The starting design was a 125-residue nanobody, modelled against a reactive intermediate/imine deaminase from Bacteroidota, with its CDR loops spread over the end of a helix and the loops nearby. Every structure and binding outcome here was computed from a model rather than measured.

The target: MANKTPVFHPHVKDGFKSPAYSPGVICDGWLYVSGQTPIDYPSGQVMLGTIESETRKVMSNILEILEGAGCSFDDVVKTTVHLADIADFEIYNAVYASYFTGVLPARTTVQSVLNRGIKVEIDVVAKVPEQ

The starting binder: QVQLVETGGGLVQAGGSLRLSCAASGRPLRHYIIAWFRQAPGTEREFVALIYRRGRIEYADSVKGRFVISRDNDKNMAYLQMNSLKSEDTAIYYCGAPKYVVRGNIQGPESYDYWGQGTQVTVSS

Predicted complex (target, then binder):
Amino acid sequence: MANKTPVFHPHVKDGFKSPAYSPGVICDGWLYVSGQTPIDYPSGQVMLGTIESETRKVMSNILEILEGAGCSFDDVVKTTVHLADIADFEIYNAVYASYFTGVLPARTTVQSVLNRGIKVEIDVVAKVPEQ
Amino acid sequence: QVQLVETGGGLVQAGGSLRLSCAASGRPLRHYIIAWFRQAPGTEREFVALIYRRGRIEYADSVKGRFVISRDNDKNMAYLQMNSLKSEDTAIYYCGAPKYVVRGNIQGPESYDYWGQGTQVTVSS
Repeated sequence: MANKTPVFHPHVKDGFKSPAYSPGVICDGWLYVSGQTPIDYPSGQVMLGTIESETRKVMSNILEILEGAGCSFDDVVKTTVHLADIADFEIYNAVYASYFTGVLPARTTVQSVLNRGIKVEIDVVAKVPEQ
Repeated sequence: QVQLVETGGGLVQAGGSLRLSCAASGRPLRHYIIAWFRQAPGTEREFVALIYRRGRIEYADSVKGRFVISRDNDKNMAYLQMNSLKSEDTAIYYCGAPKYVVRGNIQGPESYDYWGQGTQVTVSS
């Protein structure tokens, strides 16, 4: 059996656990972060807005999960981006790119039908730094 | 495994200041998120402040603007500078660290595996 360690967003409400997925999973030194939405974890509300504001919220949620696992954006090797409307690419891309320095992660960006009226959802894979 | 020891508590007048220290041994402090919690008699441990491995900081609303958390990884120390102290700040203060990665709400005490023995802070009016 694979040894898997769940990782949570640090502001998840006490006792909350999705019946269907983990917010992140570490296996063999790799962190897989579930697709993040522009959810506000303390309130549990989805923060609908512009593509710019939703991308910032999504990237912030990813960063907080990364930091809880000892990672930063510098440890991210792959991102997968789902846009509700591919016409939003340029605005999303400007926000997204602002979070990376150094060697940029591999990326896929696609148009998808997204839940709850959101404009963007992003997942990442990161290498957990050796302890 | 890391061992944590708090120092710096004491009696202080309202409006005064106090600096708490959290000394780490056994394993280097740099591996840990470090948080301060406090507990008054008859209450549960309450979140005060935390500092992530890379320096991002969170505060409880009740202390924001008055308390400053910091860490010095070279000295294996974390600190809580407490200014503008109020009688409501009277409590035993604990530093804590999670063993591994974040497995729940980081502001909840159940996310922490290592604790010091605590240091008493008493604010007199």

Numbering runs sequentially along each chain. In the binder's CDR2, Y52, R53 and R56 gathered around the target's helical E67, while R54 formed a salt bridge with target D75 and E58 hydrogen-bonded to target H11. CDR3 followed the target's N-terminal strand and loop, with backbone hydrogen bonds from binder V102 and I106. From CDR1, H31 reached target Q131. Each candidate was made from the running best and compared with it.

We begin with a note on G104P: predicted binding went down. The glycine had grazed target F8, H9, P10 and V12. Proline restricts the backbone, but this candidate could not be placed reliably, so the cause stayed unclear.

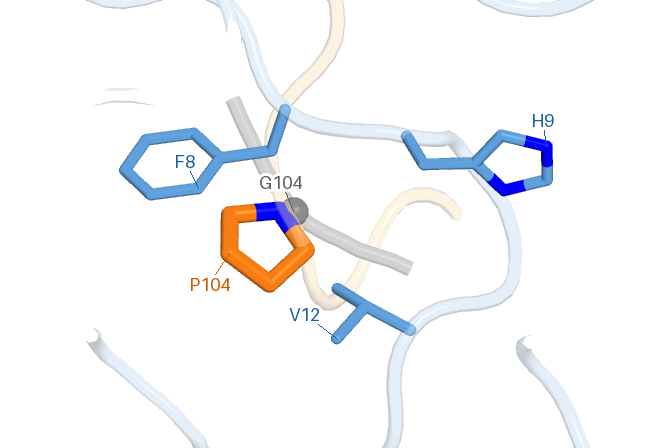
G104P beside target F8, H9 and V12, with the old side chain gray, the new one orange and target residues blue. Each close-up shows one of several predicted models, with close polar atoms joined by dashes; the discussion ignores those that don't recur across predictions.

In the R56F/V102M/N105E/I106Q variant, the binder's predicted hold was weaker, and no dependable pose emerged. Phenylalanine could not keep R56's salt bridge to target E67, but the CDR3 edits also changed residues lying against target P10, H11 and V12, so the blame could not be assigned.

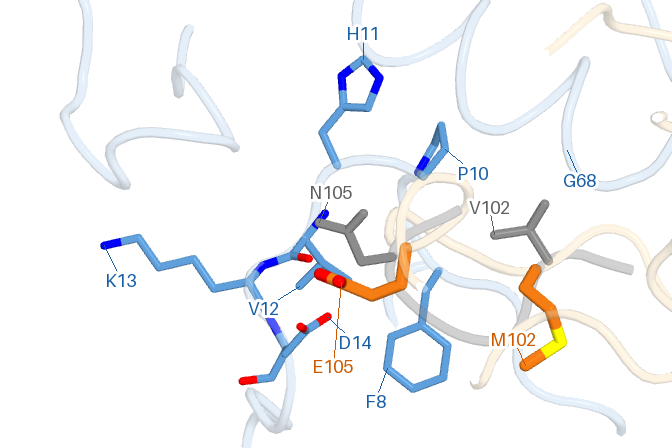
V102M and N105E laid onto the earlier pose, near target F8, P10, H11, V12 and G68.

Think of E58T as a downgrade to predicted binding. The shorter threonine may have failed to reach target H11, though the pose was too uncertain to tell. The starting design remained the running best.

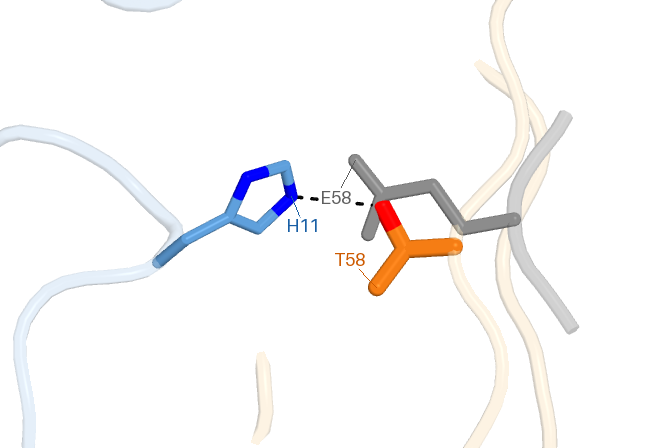
E58T beside target H11.

A note on R53N/R54K/K99L: predicted binding rose sharply. N53 gave up arginine's hydrogen bond to the backbone of target E67, K54 paired with target D74 in place of D75, and L99 settled against target Q131, where lysine had made no steady contact. The pose shifted too, bringing binder Y100 onto target A69 and binder V101 into a backbone hydrogen bond with target F8. The edits went forward together as the running best.

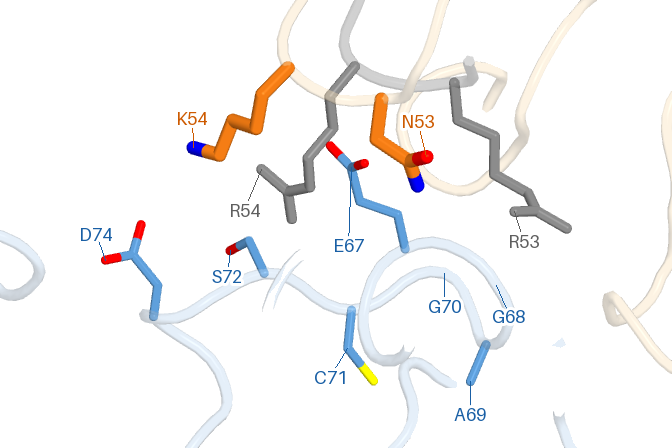
R53N and R54K near target E67, G70, S72 and D74.

In the N53R variant, the modelled hold was far weaker. Asparagine had only brushed target E67, G70 and C71, yet restoring arginine left no reliable pose. Perhaps the shifted arrangement had no room for the long, charged side chain that the original had accommodated.

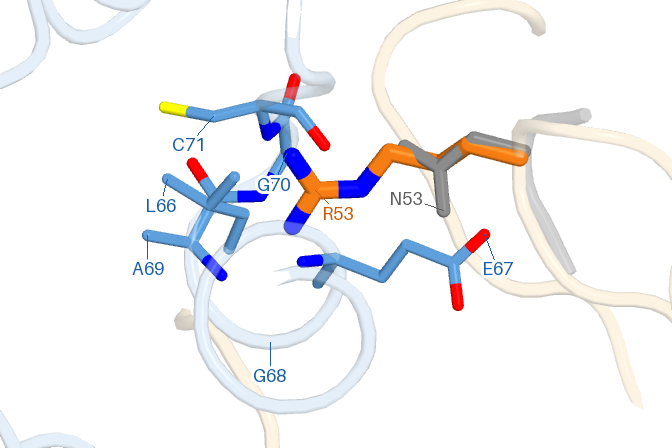
N53R laid onto the earlier pose, near target E67, G70 and C71.

Think of Y52M/V102M as a large downgrade to expected binding. Binder Y52 had rested on target P10 and E67, while V102 now only skimmed target T5, P6 and F8. Losing the ring or lengthening the valine might have hurt, but there was no trustworthy pose to distinguish them.

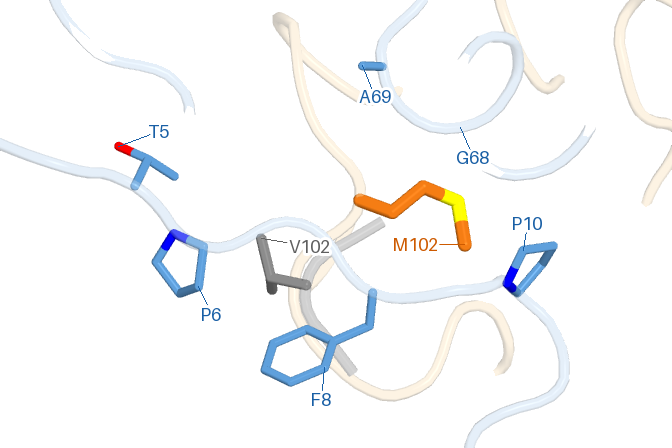
V102M near target T5, P6, F8 and P10.

A note on G104P, now made in the shifted design: predicted binding went up. Glycine had offered a backbone hydrogen bond to target V12, whereas the proline ring nestled against target F8, V12, G15 and K17. The same edit had hurt earlier, which suggests that its value depended on how the loop sat. This became the running best.

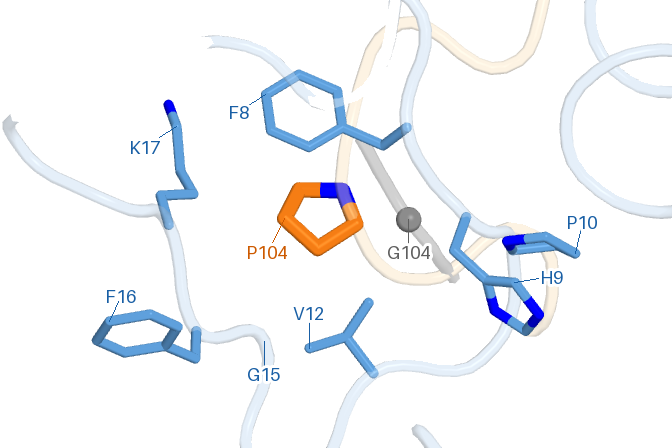
G104P among target F8, V12, G15 and K17.

In the I34M/P98L variant, the computed hold was stronger, and both edits were kept. Neither position touched the target steadily, before or after. Elsewhere, binder H31 moved its hydrogen bond from target E130 to Q131. An effect on loop shape was possible, but the contacts did not explain the gain.

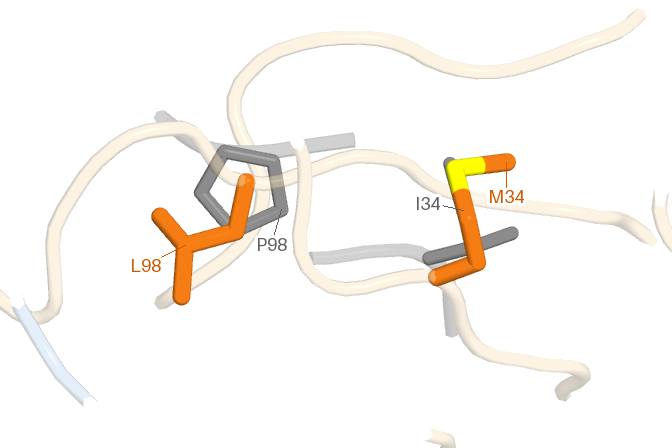
I34M and P98L, with no target residue close enough to draw.

Think of H31T/L99F as a step down in predicted binding. T31 still lay against target Q131 but lacked histidine's hydrogen bond, while F99 merely grazed target G68. The lost bond was a plausible cause, though neither edit was tested alone.

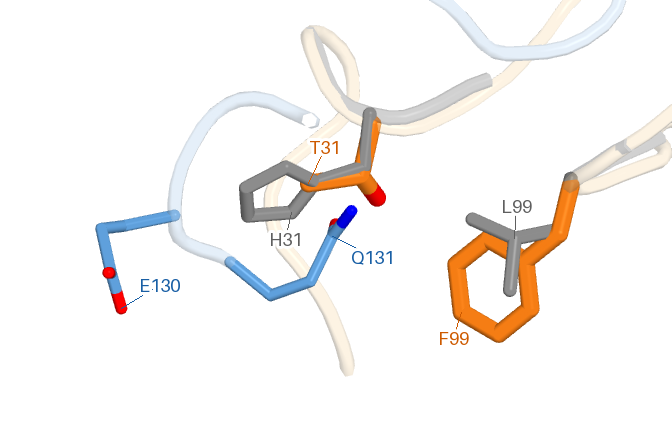
H31T and L99F near target E130 and Q131.

A note on R56T/E58G/L99Y/Y100S: predicted binding fell steeply, with no settled pose. The edits removed the side chains behind the salt bridge to target E67, the hydrogen bond to H11, and the aromatic packing against I26, A69 and V128. Any of those losses could have mattered.

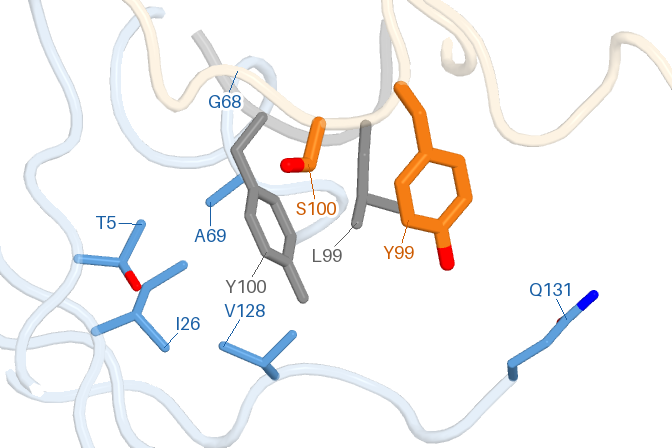
L99Y and Y100S near target I26, A69, V128 and Q131.

In the R27L/H31L/L99F/V102I variant, the expected hold was weaker. L31 and F99 both leaned on target Q131, but the hydrogen bond from position 31 was gone again, and binder Y100 lost target V128. L27 made no steady contact, and I102 stayed peripheral. Nonpolar contact apparently did not make up for the losses.

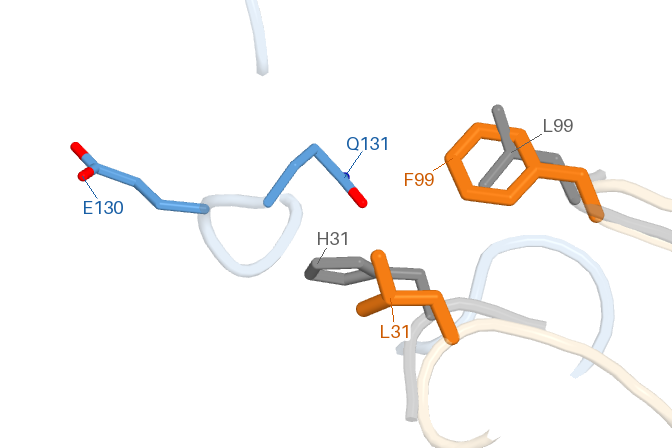
H31L and L99F near target E130 and Q131.

Think of Y100R/V101P as a major downgrade to modelled binding. Arginine kept contact with target I26 but lost A69 and V128, a nonpolar patch poorly suited to a charge. Proline, which has no backbone NH, kept the hydrogen bond with target F8 but lost the one with G68. Either edit could have been responsible.

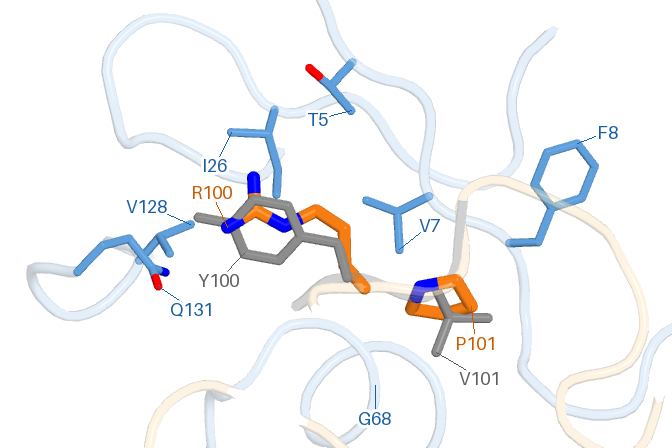
Y100R and V101P near target F8, I26, G68 and V128.

A note on K54N/R103T: predicted binding dropped a long way. Binder K54, by now paired with target D75, gave way to an asparagine that hydrogen-bonded to target E67. Position 103 only brushed target F8 either way, so the lost salt bridge seemed the likelier cause.

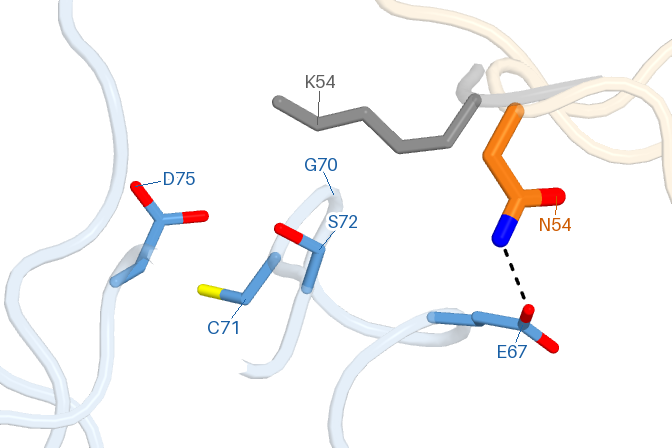
K54N near target E67, S72 and D75.

In the P28S/Y32F/Y52F/G108P variant, the predicted hold was stronger, making it the running best. F52 rested on target E67 as tyrosine had, suggesting that the hydroxyl was dispensable. The other edited positions made no steady contact, but binder R27 gained a hydrogen bond to target Q131, and binder V101 reached target P10. No single edit could be credited.

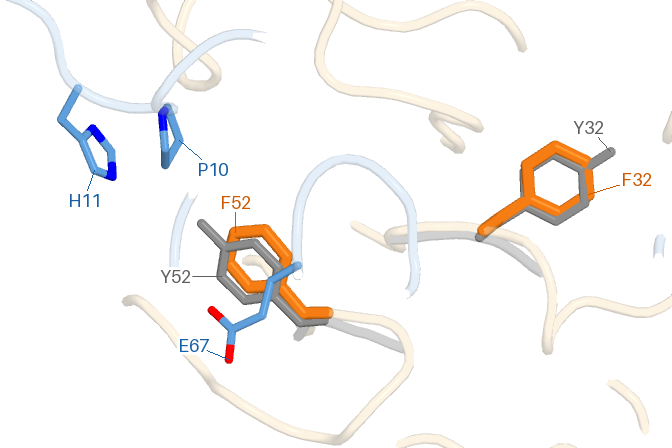
Y52F and Y32F, with target P10, H11 and E67.

Think of Y100V/P104T/N105T/I106H as a severe downgrade to predicted binding. It replaced the tyrosine on the target's nonpolar patch, the proline against target F8 and V12, and the isoleucine on target P10, along with the lightly engaged N105. No credible pose remained, perhaps because so much CDR3 packing changed at once.

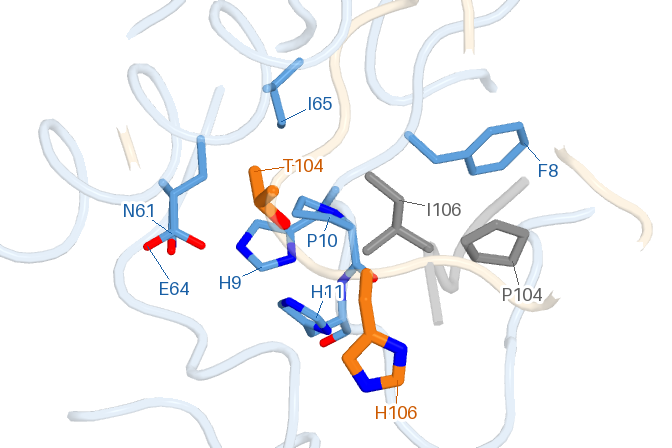
P104T and I106H laid onto the earlier pose, near target F8, P10, H11 and E64.

The overall best therefore carried P28S/Y32F/I34M/Y52F/R53N/R54K/P98L/K99L/G104P/G108P. It was predicted to bind far better than the start, with a confidently modelled interface.

Its sequence: QVQLVETGGGLVQAGGSLRLSCAASGRSLRHFIMAWFRQAPGTEREFVALIFNKGRIEYADSVKGRFVISRDNDKNMAYLQMNSLKSEDTAIYYCGALLYVVRPNIQPPESYDYWGQGTQVTVSS

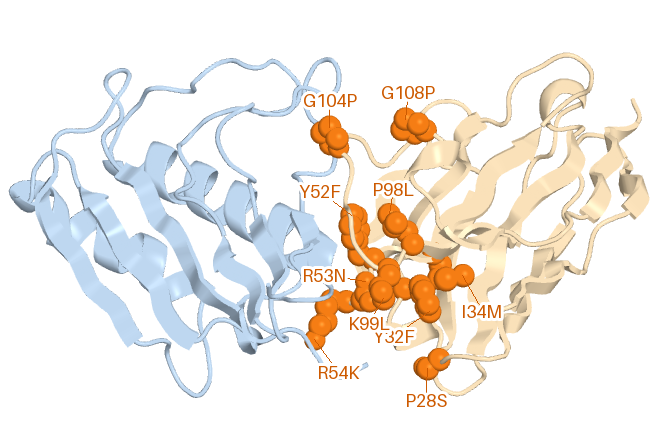
The final complex, with the target pale blue, the binder pale orange and side chains that differ from the start as orange spheres.

So what did this target want? In CDR3, the predictions favored close packing and backbone pairing: an aromatic Y100 on target I26, A69 and V128, a V101 free to hydrogen-bond with target F8 and G68, a nonpolar I106 on target P10 and, once the pose had shifted, P104 against the target's N-terminal loop.

In CDR2, they favored an aromatic ring at 52, a compact asparagine at 53, positive charges at 54 and 56 facing target D75 and E67, and glutamate at 58 reaching target H11. In CDR1, they favored hydrogen bonds from R27 and H31 to target Q131.

They disfavored threonine at binder position 58 and a return to arginine at 53 in the shifted pose. With less certainty, because those edits came in groups, they also disfavored removing the charges at 54 and 56, replacing H31 or Y100, and putting proline at 101.